# Mutating a nanobody against holo-[acyl-carrier-protein] synthase

The target is holo-[acyl-carrier-protein] synthase from Fibrobacterota: MIKGIGTDVVEIQRIEKMISNYGDLFLKKVFTEQEMAFCNRMAFPAPHFAGRWAAKEAFYKALPVSCQQHSFWKSIEIIPGEDGRKPVVRIIDEKLKEVLKGESVSSVHVSISHERSICTAVVIIE

The starting nanobody, numbered sequentially rather than by an antibody scheme: EVQLVESGGGLVQPGGSLRLSCAASGFSVSRFDVAWFRQAPGKEREGVSGIISIVDITYYADSVKGRFTISSDNAKNTVYLQMNSLRPEDTAVYYCARARRSLTGGLNPADYAYWGKGTLVTVSS

Predicted starting complex, target first:
Amino acid sequence: MIKGIGTDVVEIQRIEKMISNYGDLFLKKVFTEQEMAFCNRMAFPAPHFAGRWAAKEAFYKALPVSCQQHSFWKSIEIIPGEDGRKPVVRIIDEKLKEVLKGESVSSVHVSISHERSICTAVVIIE
Amino acid sequence: EVQLVESGGGLVQPGGSLRLSCAASGFSVSRFDVAWFRQAPGKEREGVSGIISIVDITYYADSVKGRFTISSDNAKNTVYLQMNSLRPEDTAVYYCARARRSLTGGLNPADYAYWGKGTLVTVSS
Repeated sequence: MIKGIGTDVVEIQRIEKMISNYGDLFLKKVFTEQEMAFCNRMAFPAPHFAGRWAAKEAFYKALPVSCQQHSFWKSIEIIPGEDGRKPVVRIIDEKLKEVLKGESVSSVHVSISHERSICTAVVIIE
Repeated sequence: EVQLVESGGGLVQPGGSLRLSCAASGFSVSRFDVAWFRQAPGKEREGVSGIISIVDITYYADSVKGRFTISSDNAKNTVYLQMNSLRPEDTAVYYCARARRSLTGGLNPADYAYWGKGTLVTVSS
């Protein structure tokens, strides 16, 4: 049924500092072009980058241990759902897809929230 | 389990050099930030140098810039600290540490969760 649950909390300022200090060196390592395009359209991009960072960390923590070595930041992307209301996880990396199938994973759920200075994410893998 | 084992400390004269090694296990040094800290007798633990793994950039405390060089060998899962032009004020126990999570951005000890036992460096005539 549920195979894993992961959570992460991140200070938005921590993401802001990485962007300010390293720019695309940081952004292109962590986020896909689609994720960067979405976040950069927002009035305040940093909370949206931070939310996706937290989601990617929560995803890593939610993975079966056998799958963790195949998960990198860009192995997944966090995109708006079809109606734009709820983020969804898209698995990009083919090896990660393969090992998740081997663990009988059928779905990945994510929820992202933020308040002032922090973002939080929860990931459930079933 | 996560482990960090420091080696290479010793007694050296001012102006001398030492190379410290941090052998890591239970995680990849390419995935998590690893840093060197030091603690002199009667003082608080302070950051020396780190590798920000996500951007593959090295970082140094002002007091050691130009004298110390941090590097990694991912195949050996080992981080090194080359210390040149050593001074008596560099005398301390040197610790290798792994960040609590993948993103640290600095040398704050509170961001580091796993610590080695340390290796003593003494710079004295």

All structures and binding effects here are computed, not measured.

## 1. Is R101Y/L103K predicted to strengthen or weaken binding?

It is predicted to weaken it, so the starting sequence remains the working design. In CDR3, Arg101 hydrogen-bonds to the backbone of the target's Val9, while Leu103 rests against the target's Arg14, Met18 and Trp53. The mutant has no reliable pose, but a positive lysine plausibly suits that greasy, arginine-flanked patch poorly.

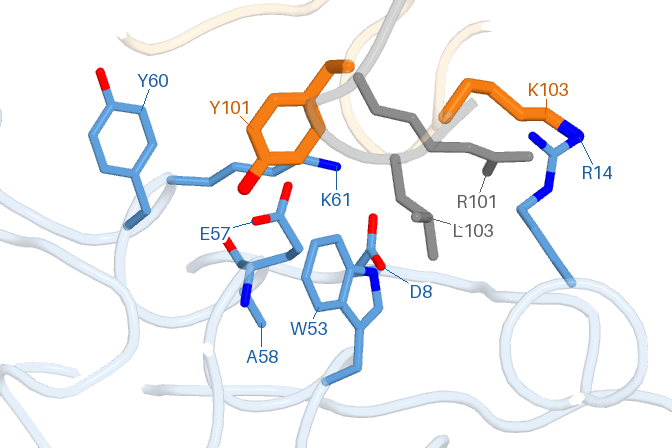
R101Y/L103K laid onto the earlier pose, with old side chains gray, new ones orange and target residues, including Arg14, Trp53 and Glu57, blue. Only one of the repeated predictions is pictured each time, with dashes for its possible hydrogen bonds; the discussion ignores those that don't recur across predictions.

## 2. Where does R31M/V55F stand relative to the working design?

Far behind it in predicted binding. Arg31 in CDR1 lies against the target's Tyr60 and Trp73, and Val55 in CDR2 meets the target's Tyr22, Leu25 and Phe26. The mutant cannot be placed confidently, so either the lost charge or the added bulk could be responsible.

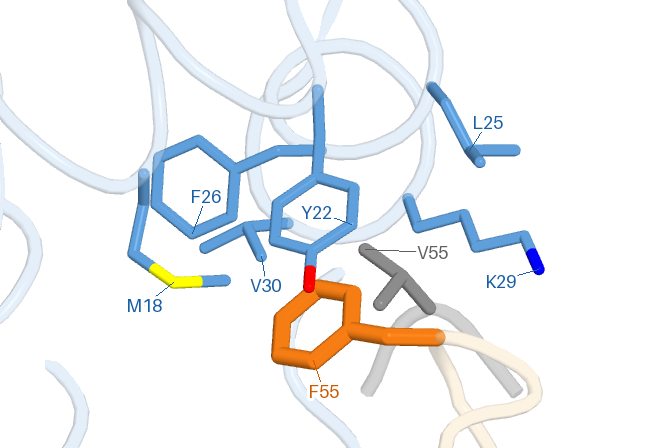
V55F with the target's Tyr22, Leu25 and Phe26.

## 3. Is V55F/R101G predicted to bind more strongly?

No, it appears to bind more weakly. Phenylalanine again replaces the compact valine, while glycine removes the side chain at 101 and may loosen CDR3. With no dependable pose, their effects cannot be traced to contacts.

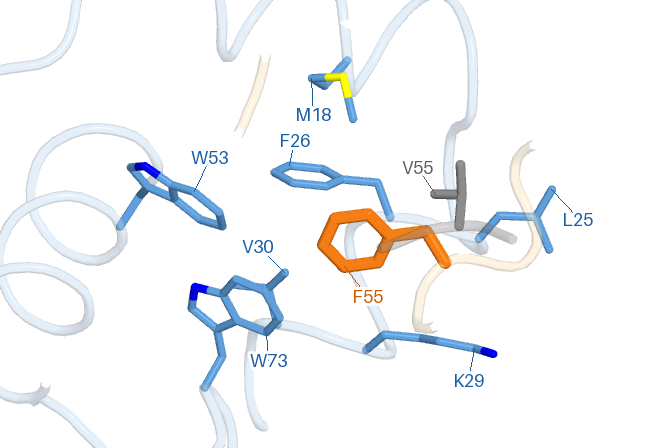
V55F with the target's Leu25, Phe26 and Trp53.

## 4. Does R31L/V55Q enhance affinity, reduce it or leave it alone?

It is predicted to reduce affinity sharply. Leucine lacks the reach and charge of Arg31, and glutamine brings a polar amide to Val55's hydrophobic site. Both are plausible costs, though the mutant's placement is too uncertain to confirm either.

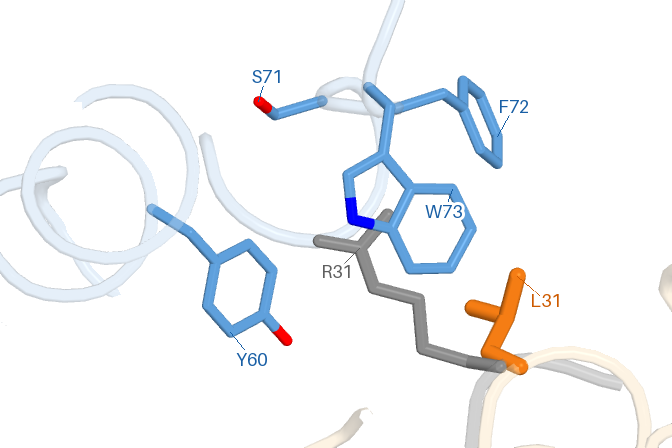
R31L laid onto the earlier pose, near the target's Tyr60 and Trp73.

## 5. Is V55F/L103E likely to make the binder stickier?

No, it is predicted to be much less sticky, and no trustworthy pose emerges. Glutamate might in principle pair with the target's Arg14, but it replaces a leucine that also covers the target's Met18 and Trp53. V55F has now appeared in three weaker mutants, though never alone.

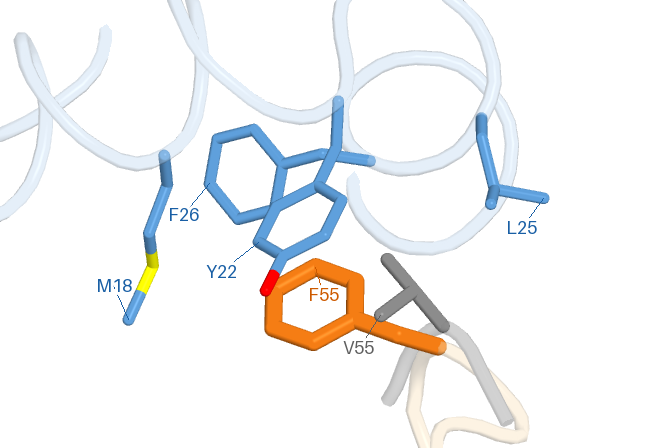
V55F with the target's Met18, Tyr22, Leu25 and Phe26.

## 6. What does S28R/R101S do to binding strength?

Predicted binding strength increases, and this mutant becomes the working design. Arg101 sat close to the target's Arg14, and serine only grazes it, so relief of charge repulsion may outweigh the lost hydrogen bond to Val9. Tyrosine and glycine removed that charge too, but had different partner mutations. Position 28 in CDR1 makes no steady contact before or after.

The pose also moves. The binder's Ile52 reaches the target's Met18, while Ile54 leaves the target's Phe26 and Val30 and forms a backbone hydrogen bond with Trp73.

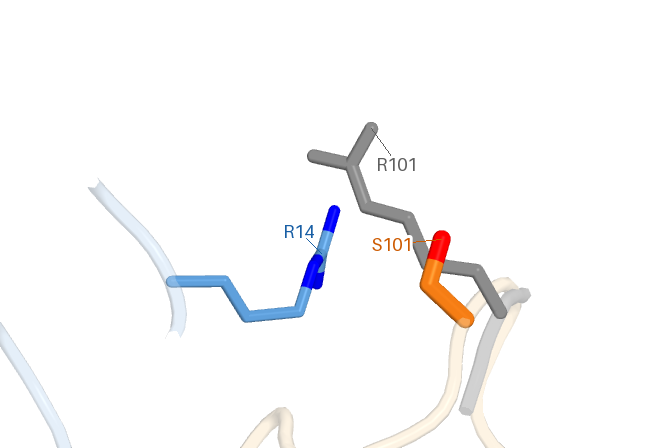
R101S beside the target's Arg14, with the old binder laid onto the new pose.

## 7. Is I52N/Y59W predicted to strengthen or weaken binding?

It is predicted to weaken it greatly. In CDR2, Ile52 covers the target's Met18 and Tyr22, whereas Tyr59 only brushes Tyr22. Short, polar asparagine probably replaces that hydrophobic contact poorly, but the pose is unresolved and the tryptophan may contribute.

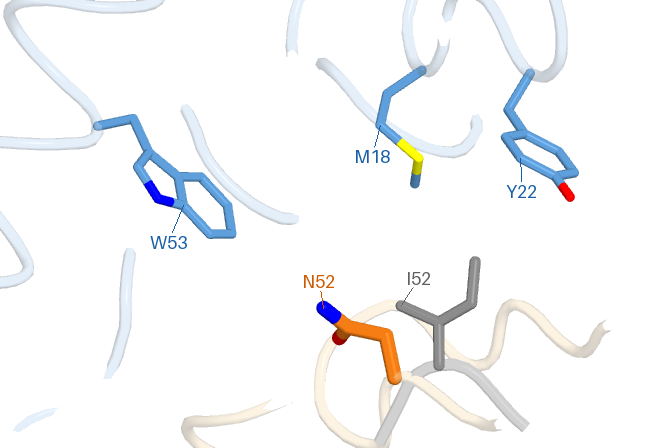
I52N with the target's Met18, Tyr22 and Trp53.

## 8. Where does I54F/G105Y stand relative to the working design?

Behind it, by prediction. Tyr105 in CDR3 spreads over the target's Lys17, Met18, Asn21 and Tyr22, hydrogen-bonding to the last two. Phe54, however, gains the target's Val30 while losing Trp53 and the backbone bond to Trp73, and the binder's Ile52 and Val55 also lose contacts. The added bulk may unseat CDR2.

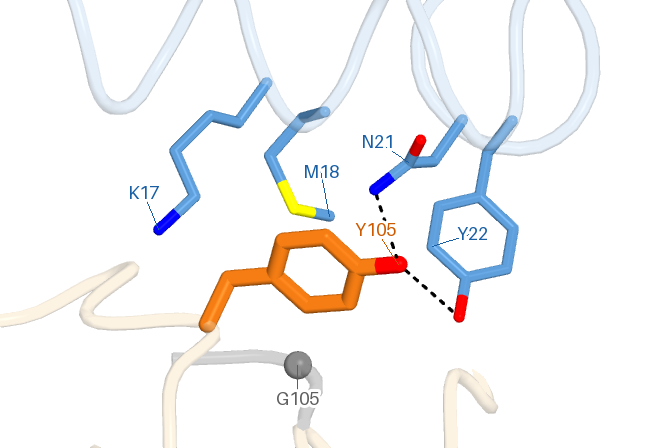
G105Y with the target's Lys17, Met18, Asn21 and Tyr22.

## 9. Is S102T/L103Y predicted to bind more strongly?

No, it appears to bind far more weakly. Thr102 trades serine's backbone bond to the target's Arg14 for contact with Trp53 and a hydrogen bond to Glu57. Tyr103 takes up a backbone bond to Arg14 and keeps Met18, but meets Tyr22 in place of Trp53. The pose shifts and the binder's Ile52 loses its contacts, suggesting that the ring is too large here.

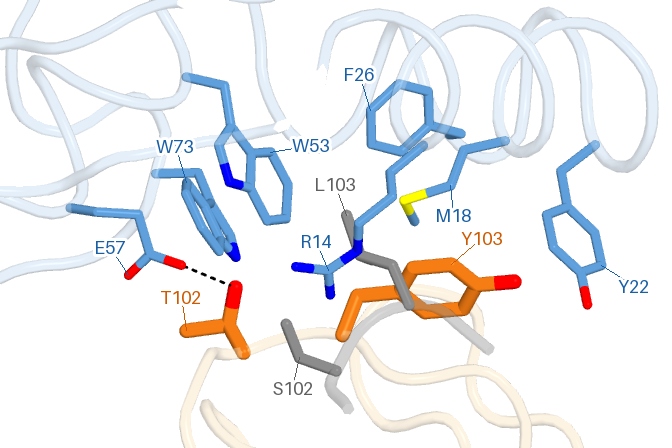
S102T/L103Y with the target's Arg14, Met18, Tyr22, Trp53 and Glu57.

## 10. Does I54H/L103V enhance affinity, reduce it or leave it alone?

The prediction is a large reduction, with no convincing pose. Both Ile54 and Leu103 lean on the target's Trp53. Histidine is more polar and valine shorter, so either could weaken the packing around that ring.

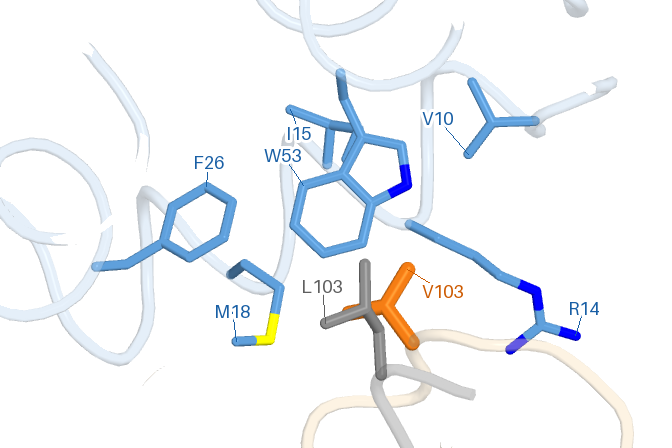
L103V with the target's Arg14, Met18 and Trp53.

## 11. Is S30R/I52K likely to make the binder stickier?

Yes, it is predicted to be stickier, and it becomes the working design. The binder's Ser30 had no steady contact, but Arg30 lies against the target's Phe72. Lys52 gives up Met18 yet keeps the target's Tyr22, perhaps through a long hydrocarbon stem that asparagine lacked.

As the pose shifts, the binder's Arg28 and Arg31 also reach Phe72, and Arg28 meets the target's Gln69, though Ile54 loses its backbone bond to Trp73. Arginine stacks well on aromatic rings, which may explain the gain, but neither mutation is tested alone.

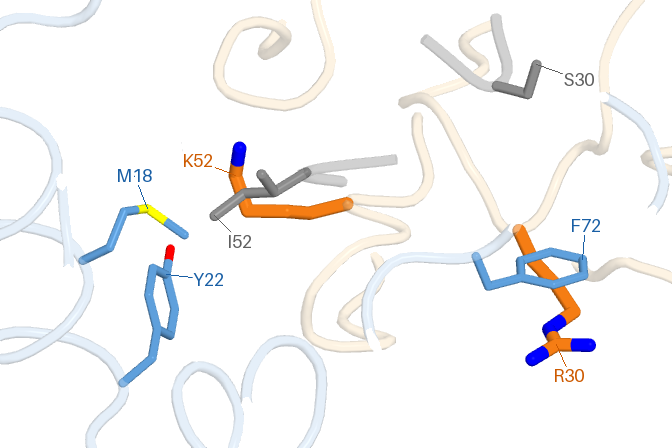
S30R/I52K with the target's Met18, Tyr22 and Phe72.

## 12. What does R31K/F32R do to binding strength?

Predicted binding strength drops steeply. Arg31 now forms a salt bridge with the target's Glu57 and touches Tyr60, Phe72 and Trp73. Lysine keeps only Tyr60 and Trp73. Arg32 takes over the salt bridge but loses phenylalanine's contact with Tyr60, and the binder's Arg28 lets go of the target. Preserving the charge pair seems insufficient without the surrounding packing.

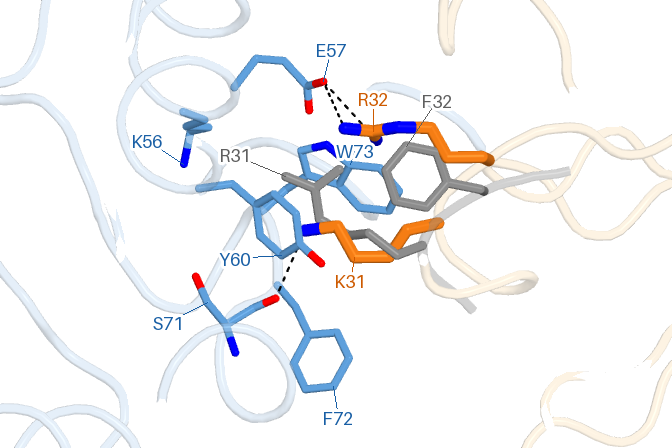
R31K/F32R with the target's Glu57, Tyr60, Phe72 and Trp73.

## 13. Is R31W/F32E predicted to strengthen or weaken binding?

It is predicted to weaken it severely, leaving the pose uncertain. Tryptophan cannot form Arg31's salt bridge, and glutamate replaces the ring resting on the target's Tyr60 with a negative charge that may repel the target's Glu57.

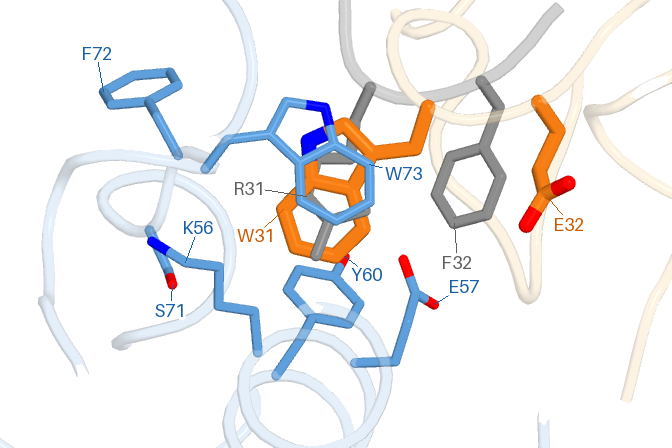
R31W/F32E with the target's Glu57, Tyr60 and Trp73.

## 14. Where does R28A/S102G stand relative to the working design?

About level in predicted binding, and the mutations are not kept. Ala28 loses the target's Gln69 but still touches Phe72. Gly102 gives up serine's contacts with the target's Trp53 and Trp73, yet hydrogen-bonds to Glu57 through its backbone. Neither original side chain looks essential, unless the two effects cancel.

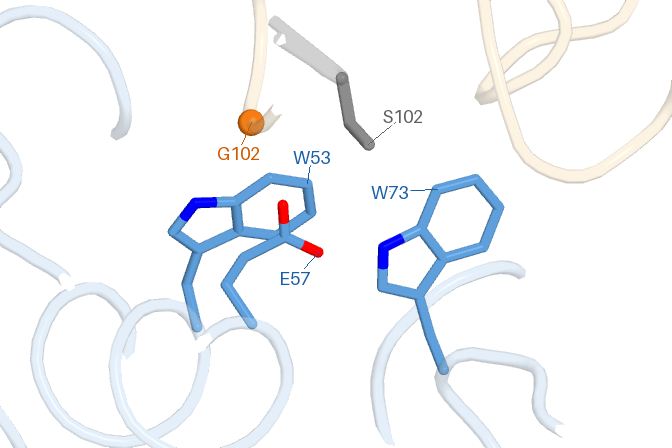
S102G with the target's Trp53, Glu57 and Trp73.

## 15. Is F27Y/V55L predicted to bind more strongly?

No, it appears weaker. Leu55 meets the same target residues as valine, while Tyr27 in CDR1 loses a faint contact with the target's Tyr60. Elsewhere, the binder's Arg28 leaves the target's Phe72, Phe32 leaves Tyr60, and Ser53 loses a backbone bond to Lys29. Even conservative changes may nudge neighboring loops out of place.

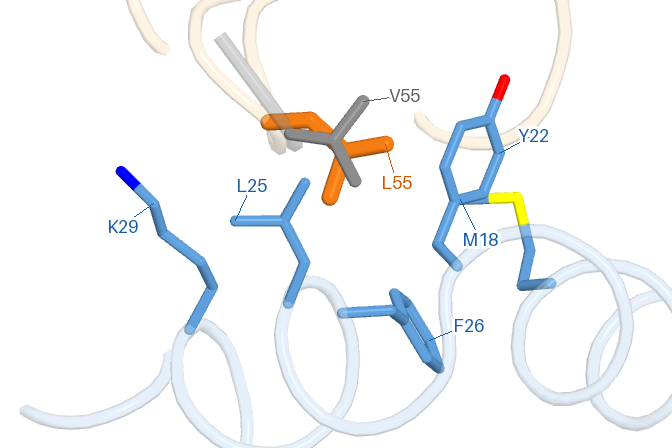
V55L with the target's Tyr22, Leu25 and Phe26.

## 16. Does R30F/D56E enhance affinity, reduce it or leave it alone?

It is predicted to reduce affinity. Phe30 still touches the target's Phe72, and Glu56 in CDR2 retains aspartate's salt bridge with the target's Lys29, so the direct contacts explain little. The cost may lie nearby: Arg31 gains a hydrogen bond to the target's Ser71 backbone, but it and Arg28 lose Phe72, and Phe32 loses Tyr60.

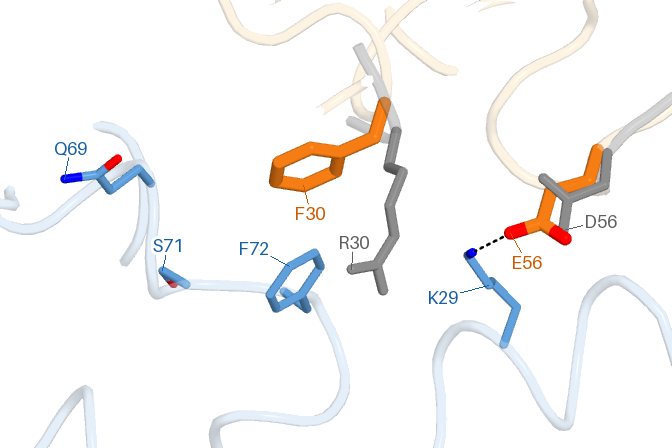
R30F/D56E with the target's Lys29 and Phe72.

## 17. Is I54V/T104D likely to make the binder stickier?

Yes, it is predicted to be stickier, and both mutations are kept. Thr104 in CDR3 only skimmed the target's Arg14, whereas Asp104 forms a salt bridge with it. The smaller Val54 loses the target's Val30 but keeps Phe26, Trp53 and Trp73.

The binder's Leu103 also reaches the target's Ile15 and Arg31 bonds to the Ser71 backbone, while Arg30 leaves Phe72 and Ser53 loses its bond to Lys29. The new charge pair is a plausible source of the gain, though it is not isolated.

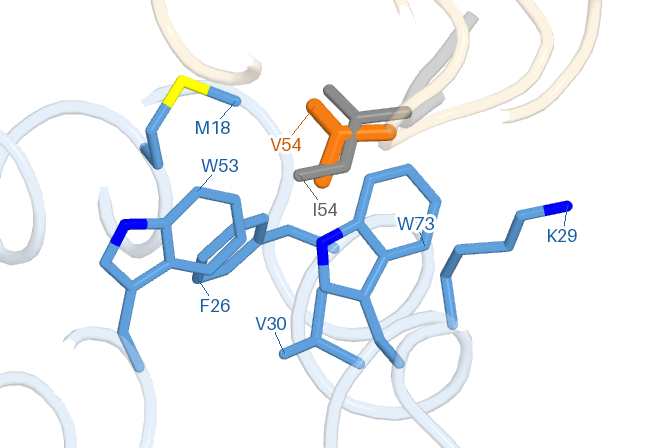
I54V with the target's Phe26, Val30, Trp53 and Trp73.

## What this target wants

The best design carries S28R/S30R/I52K/I54V/R101S/T104D. It has a confidently modelled interface and is predicted to bind far better than the start.

Its sequence: EVQLVESGGGLVQPGGSLRLSCAASGFRVRRFDVAWFRQAPGKEREGVSGIKSVVDITYYADSVKGRFTISSDNAKNTVYLQMNSLRPEDTAVYYCARARSSLDGGLNPADYAYWGKGTLVTVSS

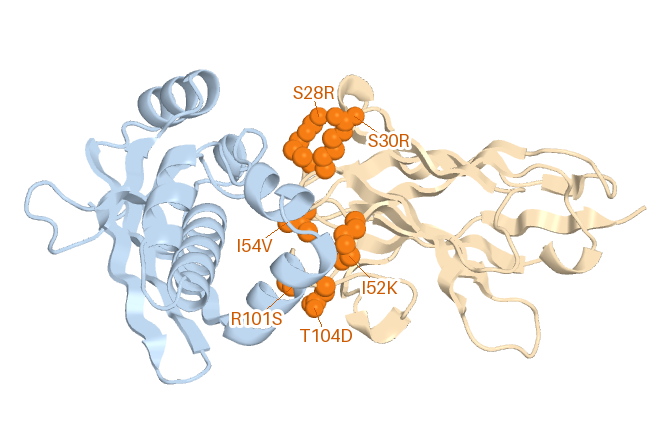
The final complex, with the target pale blue, the binder pale orange and side chains that differ from the start as orange spheres.

The predictions favor modest aliphatic side chains on the target's hydrophobic surface. The binder's Val54 sits against Phe26, Trp53 and Trp73, Val55 against Tyr22, Leu25 and Phe26, and Leu103 against Arg14, Ile15, Met18 and Trp53. The binder's Lys52 and Ile57 flank Tyr22, where a long hydrocarbon stem at 52 seems useful.

They also favor complementary charges. The binder's Arg31 pairs with the target's Glu57 among Tyr60, Phe72 and Trp73, with Phe32 alongside on Tyr60. Asp56 pairs with the target's Lys29 and Asp104 with its Arg14. Small residues suit binder positions 101 and 102, the latter hydrogen-bonding to Glu57, while position 28 appears tolerant.

The changes to avoid are replacing Arg31 or Phe32, putting rings or polar groups at 54, 55 or 103, and probably placing positive charge near the target's Arg14. Because every mutation was tested in a pair, these preferences remain inferences.